Substitutions in a nanobody modelled against a bacterial glyoxalase family protein

The target was a bacterial glyoxalase/bleomycin resistance protein/dioxygenase: MDYKFSHIGIPTTENKNWDGFYEPGKIHYTEFNKDEYSIEWVKFDADSPMPELMRTVPHVAYFVDNMEDALQGKDILVDTFSPAEGVRVAFIKHNGTPVEFMEVKE

The starting nanobody, numbered sequentially along its chain, was: EVQLVESGGGLVQPGRSLTLSCAASGFAFRLSVMGWYRQAPGKQRELVAAIYFDVTYYADSVKGRFTISRDNAKNSIYLQMNSLRPEDTALYYCAARRGFYRPDDTYWGQGTQVTVSS

Predicted structure:
């Protein structure tokens, strides 16, 4: 499996100049590609359905060529969803740490 | 201000090759999602290829024939177009997306024409 670094997601309680809001997850976010260090800042509303690990621990994200192959045998934290058109993501738990896989399609 | 300048278009015979270039300025090139789009007469603009750092994406219609690349030192992206077909005829646009998720942060060049004809 070829993993290519994408970004680090860091949960925060600070209010920032958010670039967007992912409503199904109640997640305010900044665009990681606007950040010099490739950080995605995220803030979860109190009613977010996302797991506590995702809401409290920074995650590292990687691009993968095939989501199904990447997820094979993994401890899935949040199964595949689409935060934007042409993008599928999933979260696994790796030694207590959230890791994000990102698959970019048409 | 933001500028994207395409070059390398032209008239070629089917089966031949062309290389398009796009020189960029006025934004954080290295961090941007760069791409090539095309628009044929009477059709909607479509994504051809995109690149973010070393991660690439291609439309199914061009996979195996087209290659996108970037040169951060020259603030440029390229599209190598091999095995050209008449259906590749279009105005080709360079594009820069400043946001990874948000499409409304996109800047466009003026386009360079590619015509594939016998």
């Amino acid at each position: 499996m070829d993993y290519k670094f994408s970004h680090i997601g860091i949960p925060t309680t600070e209010n920032k100049n958010w670039d967007g809001f992912y409503e199904p997850g109640k997640i305010h976010y900044t665009e990681f590609n606007k950040d010099e260090y490739s950080i995605e800042w995220v803030k979860f509303d109190a009613d977010s359905p996302m797991p506590e690990l995702m809401r409290t621990v920074p995650h590292v994200a990687y691009f993968v060529d095939n989501m199904e192959d990447a997820l094979q045998g993994k401890d899935i934290l949040v199964d595949t969803f689409s935060p934007a058109e042409g993008v599928r993501v999933a979260f696994i738990k790796h030694n207590g740490t959230p890791v994000e896989f990102m698959e970019v399609k048409e | 201000e933001v500028q994207l300048v395409e070059s390398g278009g032209g008239l070629v015979q089917p089966g031949r090759s062309l290389t398009l270039s796009c020189a960029a300025s006025g934004f954080a090139f290295r961090l941007s999602v760069m791409g090539w789009y095309r628009q044929a007469p009477g059709k909607q603009r479509e994504l051809v290829a995109a690149i973010y750092f070393d991660v690439t994406y291609y439309a199914d219609s061009v996979k195996g024939r087209f290659t996108i690349s970037r040169d951060n030192a020259k603030n440029s992206i390229y599209l190598q177009m091999n095995s050209l077909r008449p259906e590749d005829t279009a105005l080709y646009y360079c594009a820069a997306r400043r946001g990874f998720y948000r499409p409304d942060d996109t800047y466009w060049g003026q386009g360079t024409q590619v015509t594939v004809s016998s």

All structures and binding changes described here were predicted computationally, and none was measured in an experiment.

Round 1 introduced Y52→F/F100→Y/R102→S into the starting nanobody, and predicted binding was reduced. Binder Y52 in CDR2 and F100 in CDR3 had both rested against target F32, N33 and F63, while the binder's R102 had hydrogen-bonded to the backbone of target D19. The substitutions removed a hydroxyl from one ring, added one to the other and deleted a positive charge. The variant could not be placed reliably on the target, and no one change could be singled out.

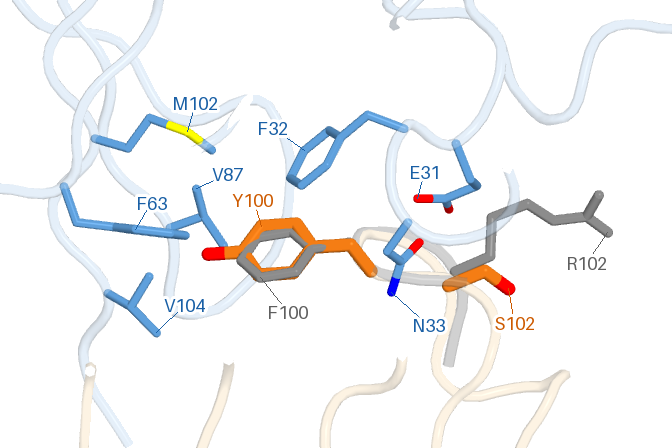
F100→Y and R102→S are shown with target E31, F32, N33 and F63, with old side chains in gray, new ones in orange and target residues in blue. Dashes in these pictures mark polar contacts in a single prediction; the description keeps to bonds found in a majority of the models.

In round 2, Y101→R ranked worse than the starting design. This CDR3 tyrosine had lain against target Y29, E31, F32, P83, A84 and M102, with a backbone hydrogen bond to E31. The arginine variant had no dependable pose, suggesting that a flexible, charged side chain was a poor replacement for a ring among these largely nonpolar neighbours.

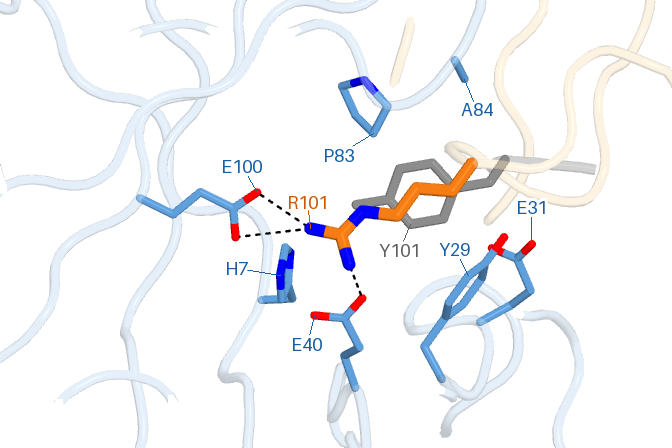
Y101→R is shown among target Y29, E31, P83 and A84.

With Y57→V in round 3, the modelled interaction got stronger. The CDR2 tyrosine had contacted E106, the target's last residue, whereas valine lay against target V104 and K105. A compact, branched side chain may have made a better hydrophobic match with V104. This variant became the current lead.

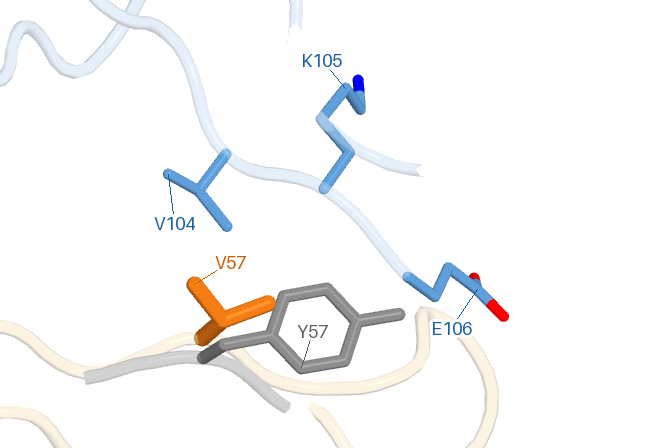
Y57→V is shown beside target V104, K105 and E106.

Round 4 made Y101→K in the current lead, and the variant was predicted to bind far worse. The ring that had contacted target Y29, F32, P83 and M102 was gone, and no reliable complex emerged. Lysine's narrow aliphatic stem probably could not cover the surface occupied by a flat aromatic group.

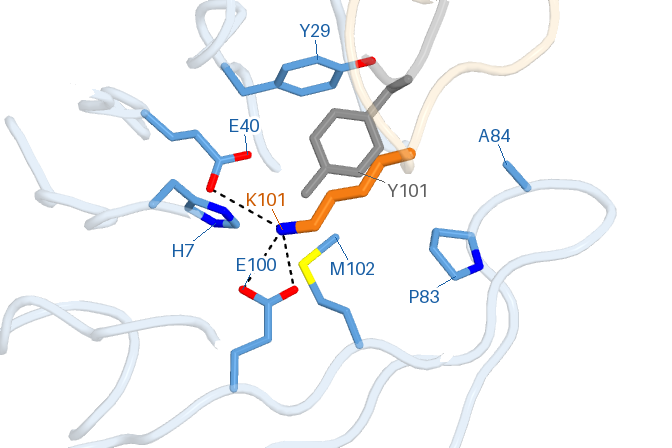
Y101→K appears with target Y29, P83, A84 and M102.

Round 5 applied Y101→R again, now alongside binder V57, and it ranked far worse than the current lead. As in round 2, the tyrosine's packing around target Y29 and F32 gave way to an uncertain pose. Valine in CDR2 evidently did not make the CDR3 ring dispensable.

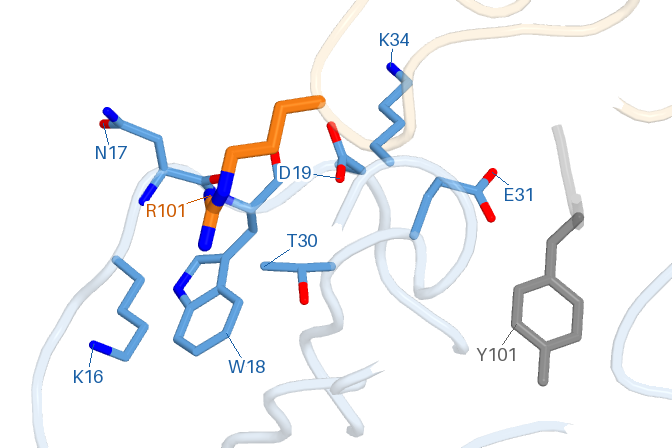
Y101→R is superimposed on the earlier design's pose, with target W18, D19, T30 and E31 drawn.

Predicted binding was greatly reduced by V33→T/F100→Y/R102→E in round 6. Binder V33 in CDR1 had only grazed target N33, but F100 had packed against target F32, N33, F63 and M102, and R102 had bonded to the backbone of target D19. The variant's position was unresolved. A hydroxyl in the hydrophobic patch or a carboxylate near target D19 and E31 could each have been costly, although neither was tested alone.

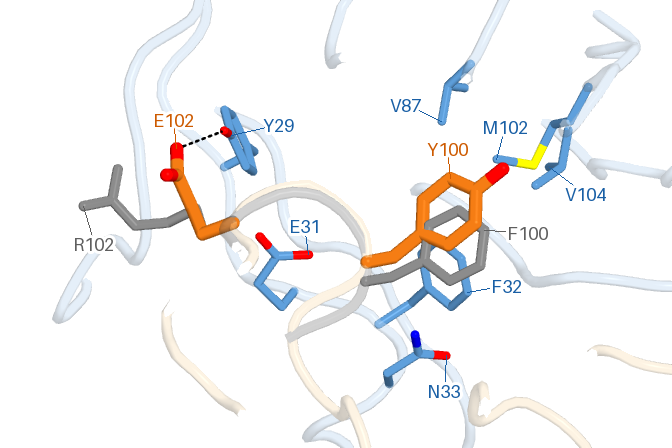
F100→Y and R102→E are drawn with target Y29, E31, F32 and M102.

Round 7 combined L31→P/V57→L/Y101→N, giving what was expected to be a much weaker binder. In the current lead, L31 lightly touched target N33, V57 met target V104 and K105, and Y101 lay between target Y29, F32 and P83. No trustworthy contacts were available for the variant. Loss of the ring would fit the earlier results at position 101, but proline's backbone constraint and the larger leucine may also have contributed.

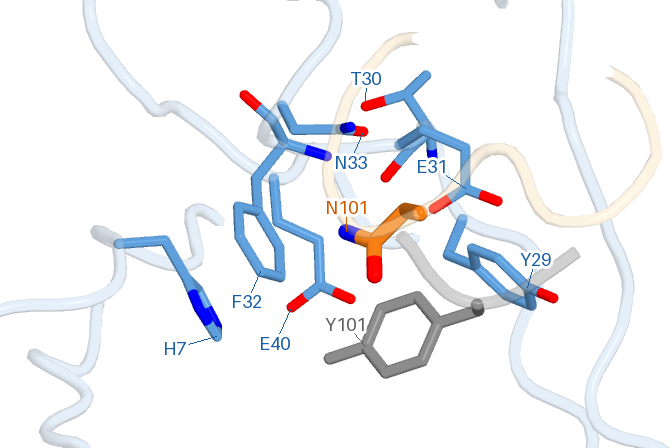
Y101→N is laid onto the earlier design's pose near target Y29, E31 and F32.

In round 8, G99→E made the modelled interaction much weaker. This CDR3 glycine had made only marginal contact with target E31, N33 and K34, yet its replacement left the binder without a well-defined placement. Glycine needs little room and adopts backbone angles that other residues disfavor, so it may have allowed the loop to approach closely and seat the adjacent rings.

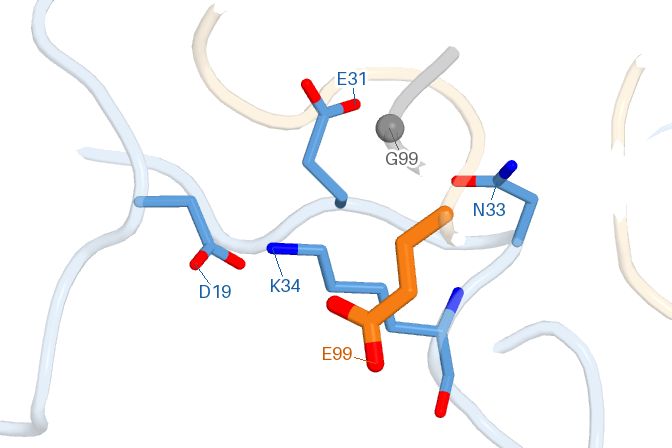
G99→E is overlaid on the earlier design's pose beside target D19, E31, N33 and K34.

The substitution in round 9, F100→Q, ranked far worse. Phenylalanine had packed against target F32, N33, F63 and M102 while its backbone bonded to target E31 and N33. Glutamine could in principle make the same backbone bonds, but no convincing pose was obtained, which suggested that the hydrophobic ring helped hold this segment in place.

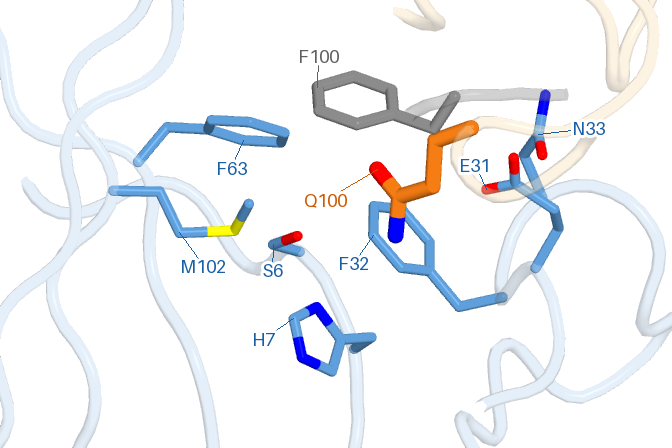
F100→Q is placed on the earlier design's pose among target F32, N33, F63 and M102.

Round 10 tested S32→A in CDR1, and predicted binding was improved. Serine and alanine both just brushed target N33, so the contacts did not explain the gain. Removing the hydroxyl may have affected the loop's own conformation. The variant, carrying A32 and V57, became the current lead.

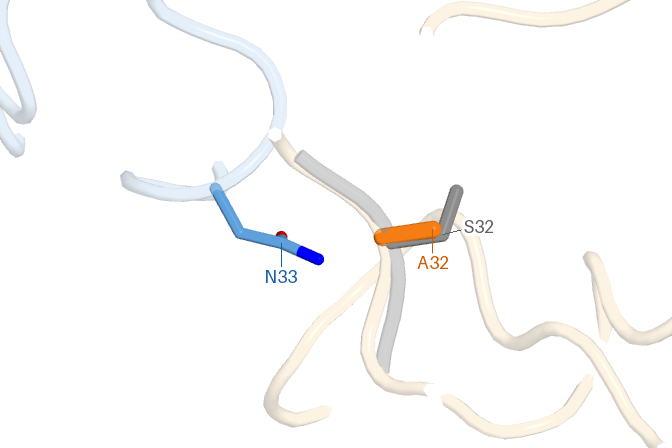
S32→A is shown next to target N33.

In round 11, Y101→R was made in this new background and was predicted to bind far worse. The tyrosine had retained its contacts with target Y29, E31, F32, P83, A84 and M102, and arginine once more gave no settled arrangement. Any attraction to nearby acidic target residues apparently failed to compensate for the lost packing.

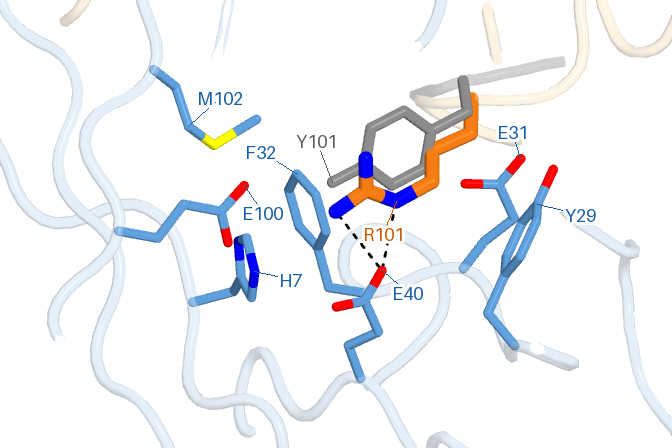
Y101→R is drawn with target Y29, E31, F32, E40 and E100.

Round 12 restored the starting residue with V57→Y, and the modelled interaction got much weaker. The side chain exchanged its contact with target V104 for contacts with K105 and E106. Elsewhere, binder F100 lost its packing against target M102, although binder D54 gained a salt bridge to target K4 and R102 gained packing against target D19. Together with round 3, this suggested that a small hydrophobic residue against V104 seated the binder better than a ring reaching toward the target's terminus.

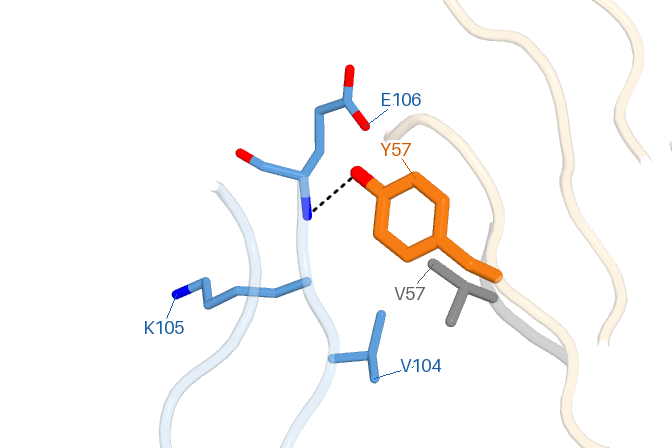
V57→Y appears alongside target V104, K105 and E106.

Round 13, with V57→N/R98→L/R102→S, ranked worse than the current lead. Asparagine only skimmed target V104 and E106, where valine had packed against V104. Binder L98 and S102 kept the backbone bonds to target N33 and E31, respectively, but the bond from position 102 to target D19 disappeared. Packing was also lost between binder D54 and target K4, and between binder F100 and target N33. Looser packing and the removal of positive charge were both plausible causes.

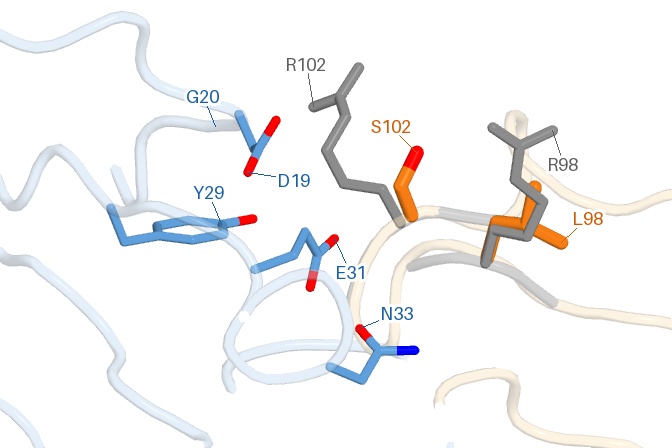
R102→S and R98→L are shown with target D19, E31 and N33.

The round 14 variant, V33→I/R98→E/Y101→R, was expected to be a much weaker binder. Binder V33 had been at the edge of contact with target N33, R98 had bonded to that residue through its backbone, and Y101 had occupied its site by target Y29 and F32. The new complex was too uncertain to interpret. Y101→R alone had already caused a large predicted loss, so little could be inferred about the other changes.

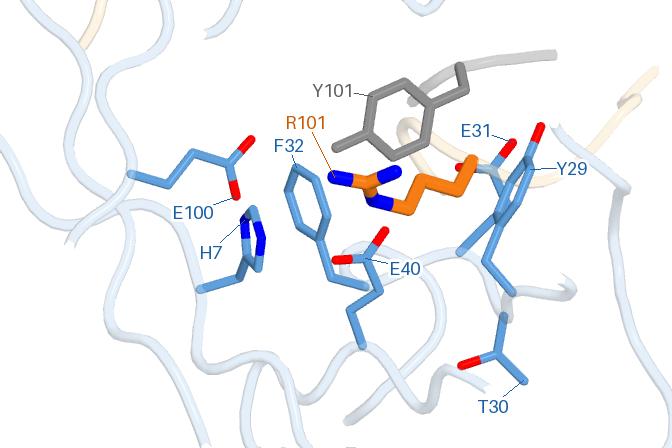
Y101→R is mapped onto the earlier design's pose near target H7, Y29, E31 and F32.

In round 15, L31→W reduced predicted binding. Tryptophan kept leucine's backbone hydrogen bond to target N33 and added packing against the same residue, so the contacts did not account for the decline. A bulky, mostly nonpolar ring may have been ill suited to the polar target stretch from N33 to E36.

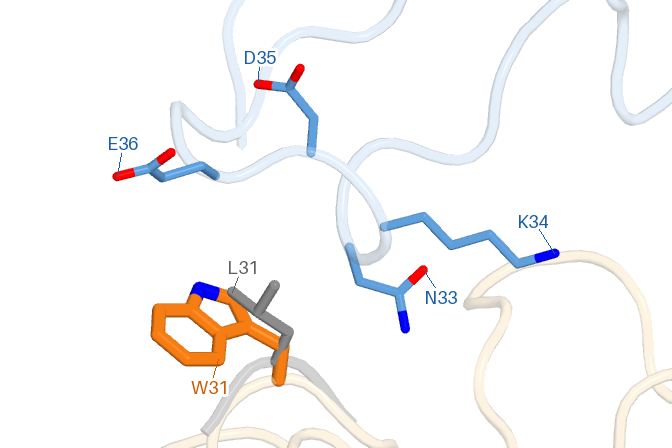
L31→W is shown by target N33, K34, D35 and E36.

Round 16 changed consecutive CDR3 residues, R97→Y/R98→E/G99→D, and the result was predicted to bind far worse. Binder R97 and G99 had touched the target only lightly around N33, to which the R98 backbone had bonded. The variant had no reliable binding geometry. Losing the glycine, as in round 8, and turning a positive segment negative could both have mattered.

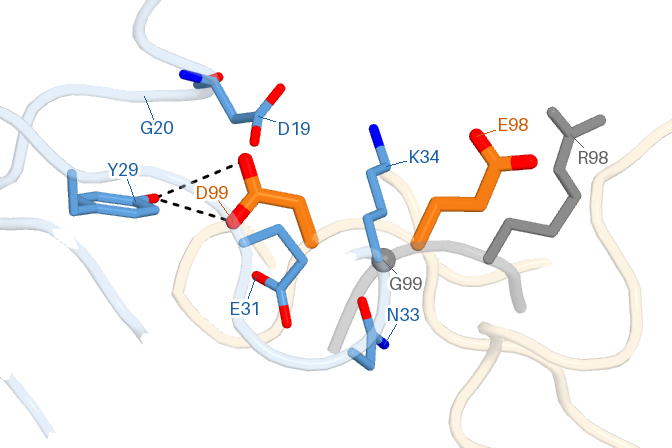
G99→D and R98→E appear with target D19, E31, N33 and K34.

Round 17 tested R98→E alone, and it ranked far worse. The backbone bond to target N33 persisted, and binder D54 even gained a salt bridge to target K4, leaving the loss unexplained by direct contacts. Longer-range repulsion was a possible cause, since the target carries the acidic D19, E31, D35 and E36 in this region.

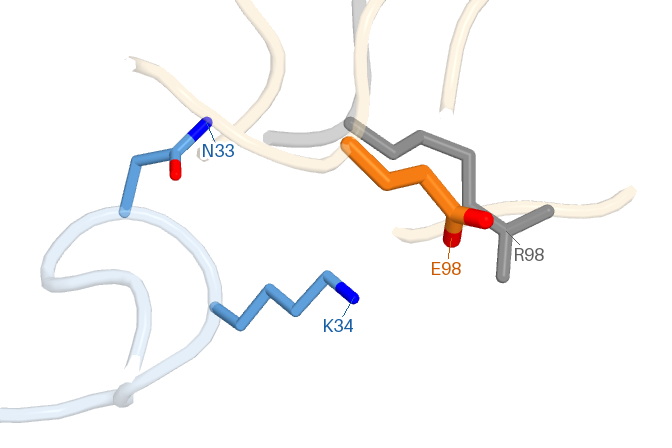
R98→E is drawn beside target N33 and K34.

Round 18 introduced L31→R/V55→Y/R102→N, and the variant was predicted to bind better than the current lead. Binder R31 kept leucine's backbone bond to target N33, added hydrogen bonds to the target backbone at F32, N33 and D35 and to S38, and packed against N33 and D35. Its guanidinium group appeared well suited to this polar, acidic stretch. In CDR2, Y55 retained valine's contacts with target K4 and F63 and also reached V104, packing against it and bonding to its backbone. Binder N102 kept the backbone bond to target E31 but lost arginine's bond to D19, while binder D54 traded packing against target K4 for a salt bridge. The substitutions were carried forward together, and their separate contributions remained unknown.

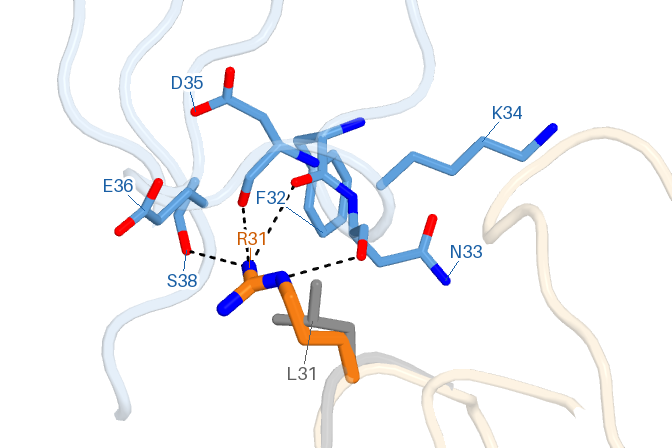
L31→R is shown with target F32, N33, D35 and S38.

The round 18 variant was the best of the series. It differed from the start by L31→R/S32→A/V55→Y/Y57→V/R102→N, ranked far better than the start and had a confidently modelled interface. Its sequence was: EVQLVESGGGLVQPGRSLTLSCAASGFAFRRAVMGWYRQAPGKQRELVAAIYFDYTVYADSVKGRFTISRDNAKNSIYLQMNSLRPEDTALYYCAARRGFYNPDDTYWGQGTQVTVSS

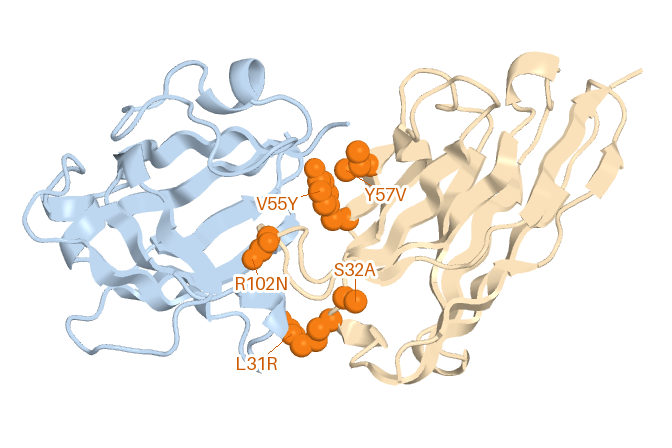
The whole final complex is shown with the target in pale blue, the binder in pale orange and the side chains that differ from the start as orange spheres.

Overall, the predictions favored an interface built around aromatic residues in CDR3: binder F100 against target F32, F63 and M102, and binder Y101 against target Y29, F32, P83 and A84. Backbone bonds from binder positions 98 and 100 to 102 held this loop along target E31 and N33, and binder D105 paired with target K34. In CDR2, the favored design placed Y52 against target F32 and F63, D54 against target K4, and a compact hydrophobic V57 against target V104. In CDR1, alanine was preferred to serine at position 32. A long hydrogen-bond donor at binder position 31 and a tyrosine at 55 were favored as part of a combination that also tolerated asparagine at 102.

The predictions disfavored replacing the binder's rings at 100 or 101 with polar or charged chains, placing acidic residues at 98 or in place of G99, and using tryptophan at 31 or tyrosine at 57. Added contacts alone did not ensure better predicted binding, and the lightly contacting G99 was best left in place.